The starting design is a nanobody modelled against a DUF296 domain-containing protein from Bacteria candidate phyla.

Starting nanobody: QVQLVETGGGLVQPGGSLRLSCTASGFTLSQYMVTWYRQAPGKQRELVAVIRFIKNRTNYTDSVRGRFTISRDNTKNMVYLQMNSLKPEDTAVYYCNVDDGFSWGQGTQVTVSS

Target: MLKARSGNYLVVRFQDGEALPQGLLELGIRAGAILGGVGMLRDLVLAYWNGEEYVRAPVEEPVELISFQGNFGEREGEIVAHVHAAVAKEGGAALGGHLVEATVHNTAEVIILELPGISMERRPEPSGLAGLYPKETG

The predicted pose of the binder on its target:
């Protein structure tokens, strides 16, 4: 991956063949926002929370990445990246959901805002999901 | 009750081999990205190996690439970590987890010592 930083803004270009969310986790960001991203993905797995589990939908063919947003936080001391994506197939049909895994196809270009003054803790919820509990750090 | 259980750790000499197993109760591992982690005393837990849901693609941390192999057996609902050419620096408690992230289990201790 290629990176450039200005203040709390980080621009990342993920190169062909890099894995997501692994490439995001390698950034070491414990609190932050993914402001947006463009590019292409292949071997993508999207998921939908049905109230009991994430129902998984594989998309093996290369797709256009048309929306890429989320946040970074911590769950039980480990970095998590909570990312939703929308993609377009050849011909323009779009689909989206929770990003489980993907391979970068050609490029993925992402803008990130780091939030060092905010704790982004994830905690279990009665719904079965991990909820975000933001707090100012002193 | 959903639970992940790690087994197969032990004491082994440098250059030896071990095979760790990750199994699940209450759900099927085949639809999950499964990751092996390790934690040495006084260190942060670190990623070791990943096996993806799609096409069983694999990734490894640099320090184990070529020595460790992650694999999946869907007929047994198991994920394995085959560890070859073990070194003293591989000594750690090894954990498995999934892409949705459950609470950490007890792990399995691997000790590489002469």
């Amino acid at each position: 991956m290629l990176k450039a930083r200005s203040g709390n803004y980080l621009v990342v270009r993920f190169q062909d063949g890099e894995a997501l969310p692994q490439g995001l986790l390698e950034l070491g960001i414990r609190a932050g926002a993914i402001l947006g991203g463009v590019g292409m993905l292949r071997d993508l797995v999207l998921a939908y929370w049905n109230g009991e589990e994430y129902v998984r939908a594989p998309v093996e063919e290369p797709v256009e990445l048309i929306s890429f947003q989320g946040n970074f936080g911590e769950r039980e001391g480990e970095i998590v990246a909570h990312v939703h994506a929308a993609v377009a197939k050849e011909g323009g049909a779009a689909l989206g959901g929770h990003l489980v895994e993907a391979t970068v196809h050609n490029t993925a270009e992402v803008i990130i805002l780091e939030l060092p003054g905010i704790s982004m803790e994830r905690r279990p919820e009665p719904s079965g999901l991990a909820g975000l509990y933001p707090k100012e750090t002193g | 009750q959903v639970q992940l259980v790690e087994t197969g750790g032990g004491l082994v000499q440098p250059g030896g081999s071990l095979r760790l197993s990750c199994t699940a109760s209450g759900f099927t591992l085949s639809q999950y990205m499964v990751t092996w982690y390790r934690q040495a005393p006084g260190k942060q837990r670190e990623l070791v190996a990943v096996i993806r849901f799609i096409k069983n693609r694999t990734n490894y941390t640099d320090s184990v690439r070529g020595r460790f192999t992650i694999s999946r057996d869907n007929t047994k609902n198991m994920v394995y970590l085959q560890m070859n050419s073990l070194k003293p620096e591989d000594t750690a408690v090894y954990y498995c987890n999934v892409d949705d992230g459950f609470s950490w289990g007890q792990g399995t201790q691997v000790t590489v010592s002469s």

Numbering runs sequentially along each chain, without an antibody scheme. The nanobody's CDR2 faces acidic residues: its R52, K55 and R57 form salt bridges among target D43, E60 and E101, while its F53 and I54 rest on target V45. CDR1 and CDR3 converge on target R56, and the framework leans on target E78. All structures here are model-generated, and all binding effects are predicted from them rather than measured.

Each mutant carries one swap in the working design, the best nanobody so far. What happens with K55Q, in CDR2?

Prediction: Computed binding goes down. The lysine forms salt bridges with target D43 and E60, and the mutant cannot be placed reliably. Glutamine is polar but neutral, so the missing charge is a likely cause.

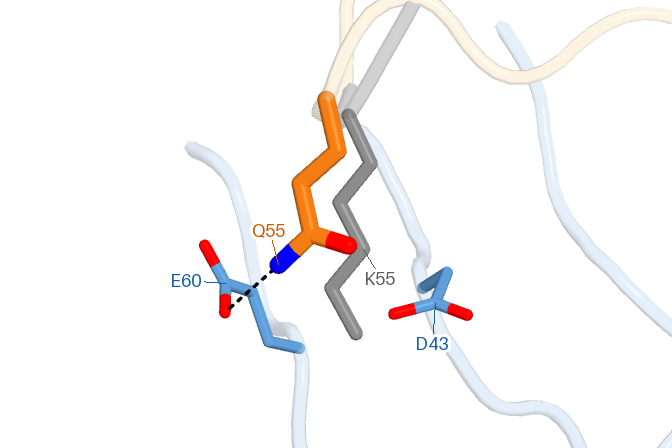
K55Q near target D43 and E60, with the old side chain gray, the new one orange and target residues blue. Throughout, dashed lines are the polar contacts of just the one model drawn; a bond that most other predictions lack is treated as absent in the text.

How does R52I, also in CDR2, fare?

Prediction: It underperforms in silico. The arginine pairs with target E101, lies against A102 and hydrogen-bonds to T103 and the D43 backbone. Isoleucine's short, branched side chain cannot supply those polar links, and the mutant's position is uncertain.

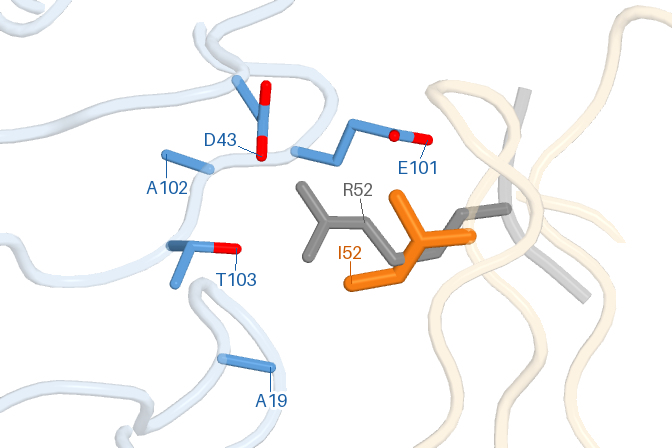
R52I with target A19, D43, E101, A102 and T103.

What does Y32S do in CDR1?

Prediction: Computed binding holds about level, and Y32 stays. The tyrosine rests against target R56, whereas the serine mutant has no dependable pose. The contacts do not explain why removing the ring costs so little.

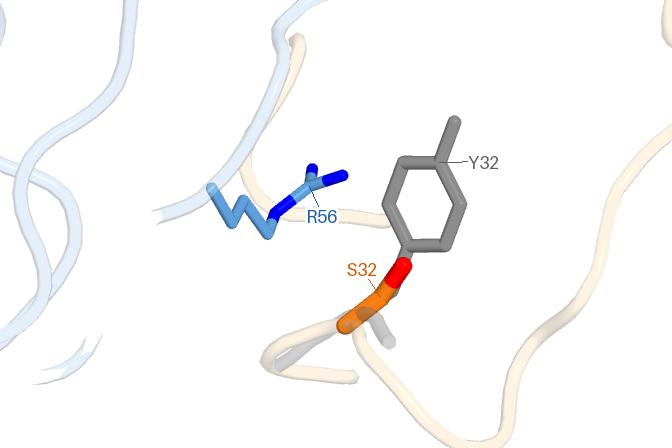
Y32S beside target R56.

What about M33D, next door?

Prediction: Predicted affinity is lower. Methionine makes a nonpolar contact with target P21. The mutant's placement is unresolved, but a short, charged aspartate plausibly makes a poor partner for a proline ring.

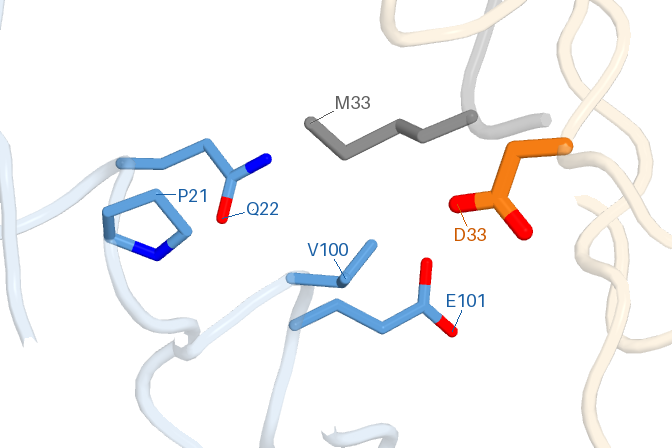
M33D with target P21, Q22, V100 and E101.

Back in CDR2, what follows from K55S?

Prediction: The swap is predicted to weaken binding. Serine cannot reproduce lysine's salt bridges to target D43 and E60, and no clear arrangement emerges. As with glutamine, lost charge may be responsible.

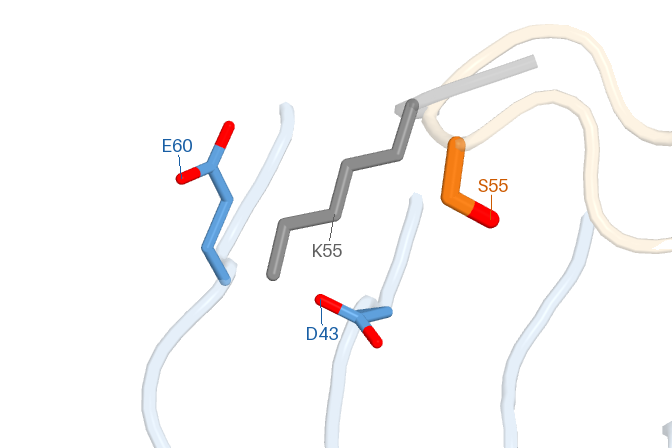
K55S near target D43 and E60.

How does R52F compare with the working design?

Prediction: Computed binding goes up, and the swap is kept. Phenylalanine gives up arginine's polar links and lies against target A19, Q22 and E101. Since isoleucine underperforms here, the broad, flat ring probably matters more than nonpolar character alone.

The interface also shifts. Binder Y37 gains packing and a hydrogen bond with target E78, and binder Q44 hydrogen-bonds to target R30. Binder F53 and I54 lose their packing on target V45 and E101, respectively, and binder K55 loses its salt bridge to target E60.

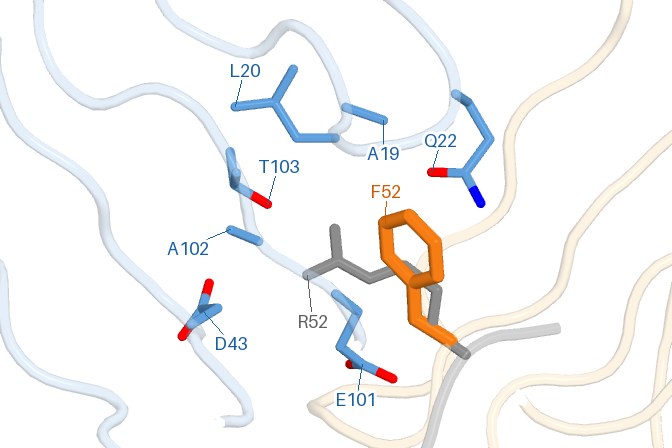
R52F with target A19, Q22, D43, E101 and T103.

What is the effect of F53I, the adjacent CDR2 position?

Prediction: Predicted affinity is higher, so I53 joins F52 in the working design. Phenylalanine touches target P58; isoleucine instead meets V45 and E101, keeping the backbone hydrogen bond to E101. Its branched shape may fit these strands more closely.

Elsewhere, binder M33, I54 and D100 gain packing on target P21, P58 and Y54, respectively. Binder Y37 lets go of target E78, and binder D100 loses a backbone hydrogen bond to target R75.

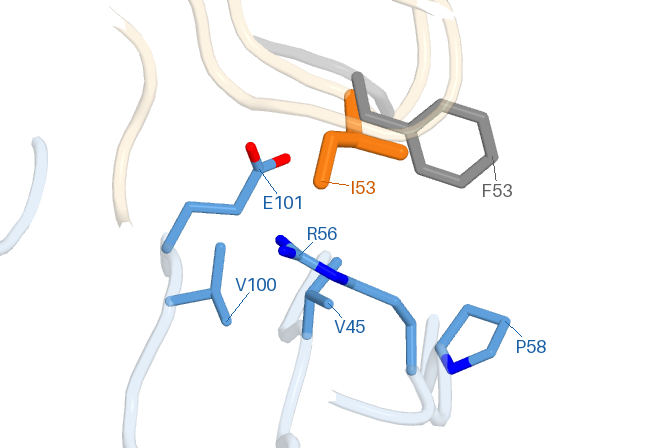
F53I with target V45, R56, P58, V100 and E101.

How does K55V fare in this CDR2?

Prediction: Computed binding goes down sharply. The lysine still touches target D43 and forms a salt bridge with it, while the valine mutant cannot be positioned with confidence. Polar and nonpolar neutral replacements alike fall short, suggesting that this spot needs positive charge.

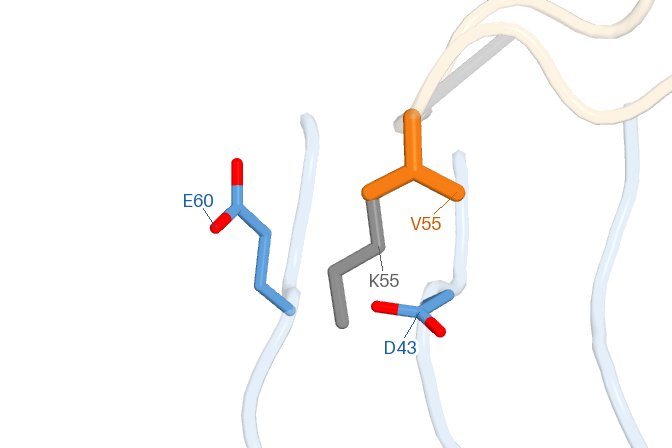
K55V near target D43 and E60.

In CDR3, what does F102D do?

Prediction: Predicted affinity is about the same, and F102 stays. Aspartate keeps the backbone hydrogen bond to target R75 but drops the ring's packing on R75, G128, L129 and A130. Binder M33 and R45 also lose packing on target P21 and E78, respectively. The ring appears dispensable despite its reach.

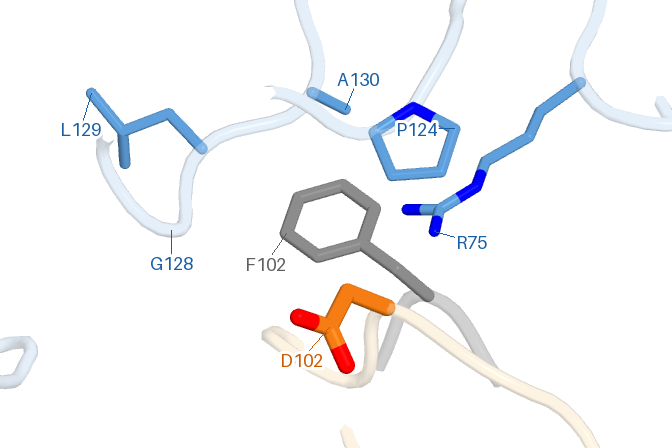
F102D with target R75, P124, G128, L129 and A130.

What comes of N59S, in CDR2?

Prediction: The mutant roughly ties in silico and is set aside. Asparagine only grazes target A19, and serine makes no consistent contact, so there seems little to lose.

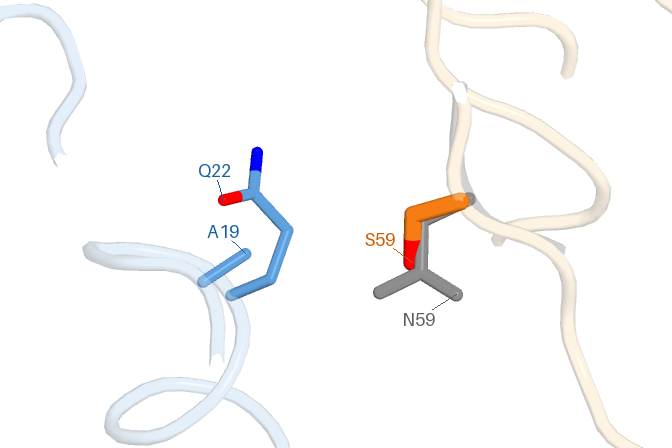
N59S near target A19 and Q22.

How does CDR3 respond to D100S?

Prediction: Computed binding is essentially unchanged, so D100 remains. Serine preserves the contact with target Y54 but loses the salt bridge to R56. Binder R45 loses a salt bridge to target E78, and binder F102 its packing on target R75. A new hydrogen bond from binder W104 to target E76 may partly compensate.

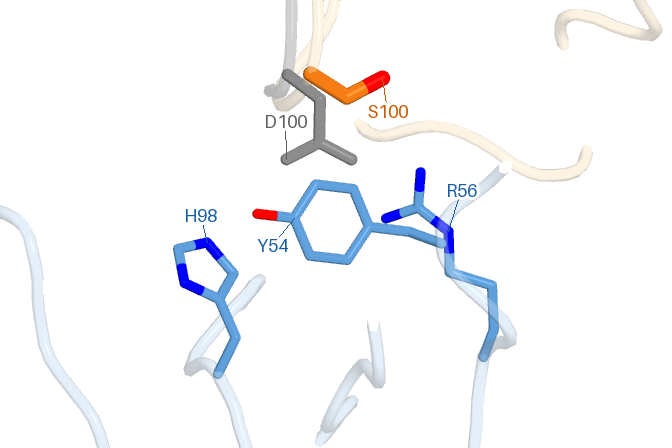
D100S with target Y54, R56 and H98.

What happens with N59I, in CDR2?

Prediction: The swap is predicted to strengthen binding greatly and is carried forward. Where asparagine merely brushes target A19, isoleucine settles against both A19 and Q22. Its nonpolar bulk probably covers the alanine methyl and the carbon portion of the glutamine in a way that neither asparagine nor serine can.

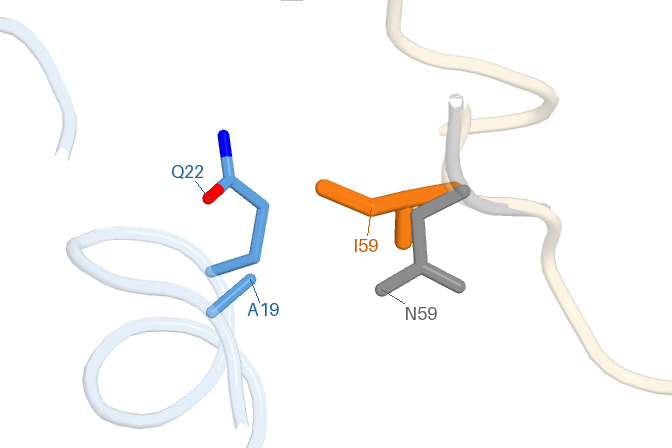
N59I near target A19 and Q22.

What does I54E do in the same loop?

Prediction: Predicted affinity is far lower. Isoleucine nestles among target D43, L44, V45, P58 and E60, with a backbone hydrogen bond to E101. The mutant has no trustworthy placement. Glutamate likely both spoils the nonpolar fit and repels the surrounding acids.

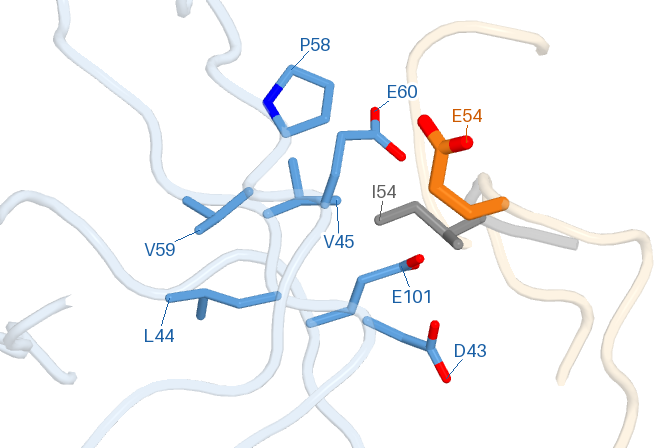
I54E with target D43, L44, V45, P58, E60 and E101.

How does I59V compare?

Prediction: It performs about equally in silico, and I59 stays. Valine, one carbon smaller, only skims target A19 and Q22, where isoleucine sits snugly. Branched, nonpolar character may be enough here, though the contacts alone do not explain the tie.

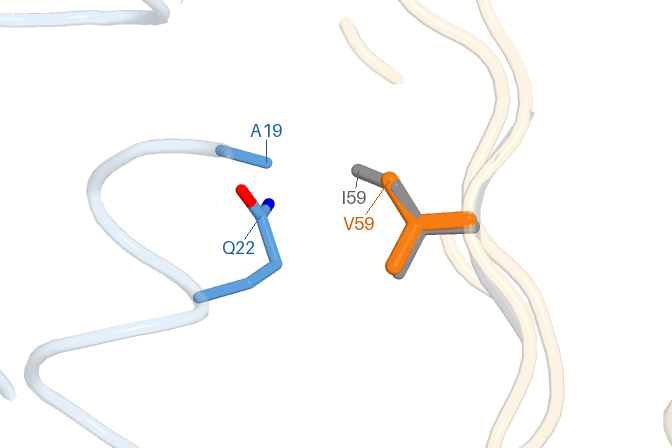
I59V near target A19 and Q22.

What follows from S103R, in CDR3?

Prediction: Computed binding hardly moves, and the swap is not kept. Serine has only a glancing contact with target E76, and arginine finds no lasting partner. An opposite charge nearby does not guarantee a salt bridge.

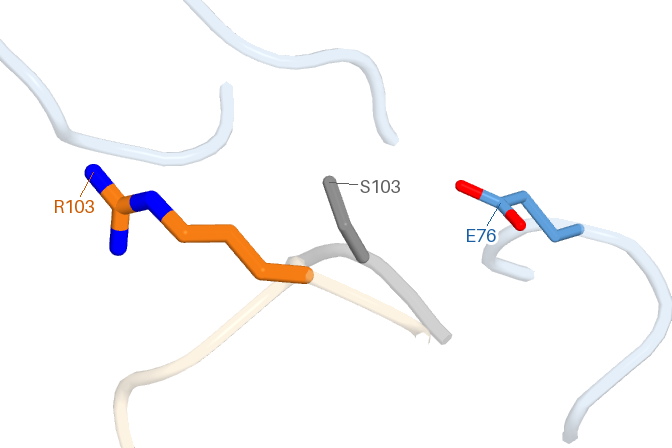
S103R beside target E76.

What is the effect of R57S, in CDR2?

Prediction: The mutant underperforms in silico. In the working design, the arginine lies on target A19 and hydrogen-bonds to T103 and the G17 backbone. Serine holds no regular contact, probably because it is too short. Binder I54, I59 and W104 also lose packing on target L44, A19 and E76, respectively, suggesting that arginine helps seat the wider interface.

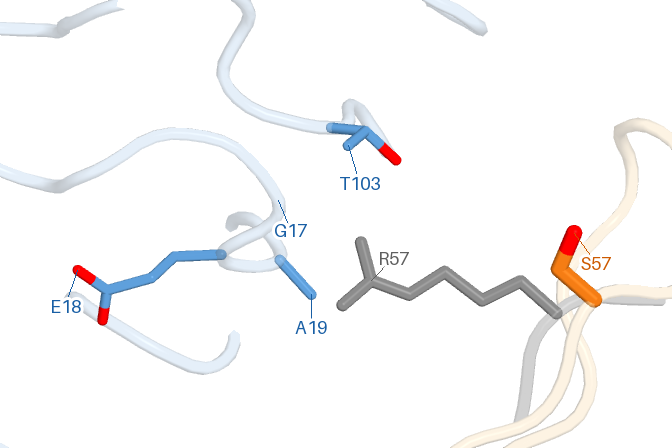
R57S with target G17, E18, A19 and T103.

The best design overall combines R52F, F53I and N59I. Its predicted affinity is far higher than that of the starting design, and its interface is modelled with confidence.

Final nanobody: QVQLVETGGGLVQPGGSLRLSCTASGFTLSQYMVTWYRQAPGKQRELVAVIFIIKNRTIYTDSVRGRFTISRDNTKNMVYLQMNSLKPEDTAVYYCNVDDGFSWGQGTQVTVSS

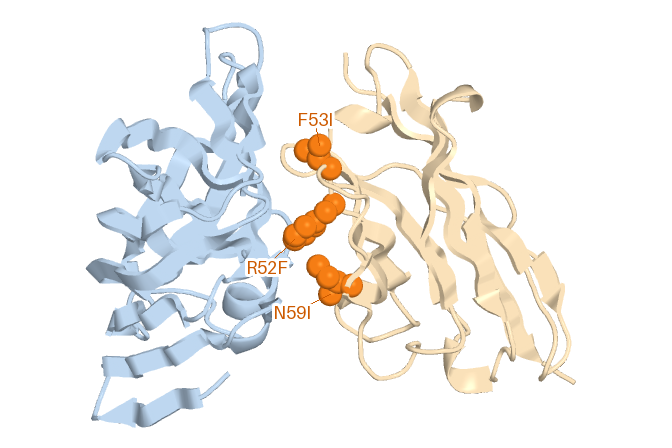
The final complex, with the target pale blue, the binder pale orange and the side chains from R52F, F53I and N59I as orange spheres.

For this target, the predictions favor a CDR2 that combines well-shaped nonpolar side chains with long, basic ones. They prefer an aromatic ring at binder position 52 against target A19, Q22 and E101, isoleucines at 53 and 54 around target V45, and isoleucine or valine at 59 beside target A19 and Q22. They also favor keeping binder K55 paired with target D43, binder R57 reaching target G17 and T103, and, in CDR1, M33 on target P21.

Binder positions 32, 100, 102 and 103 tolerate the swaps tried, without computed gain. The changes to avoid, as modelled, are acidic side chains at binder positions 33 and 54, neutral ones at 55, isoleucine at 52 and serine at 57.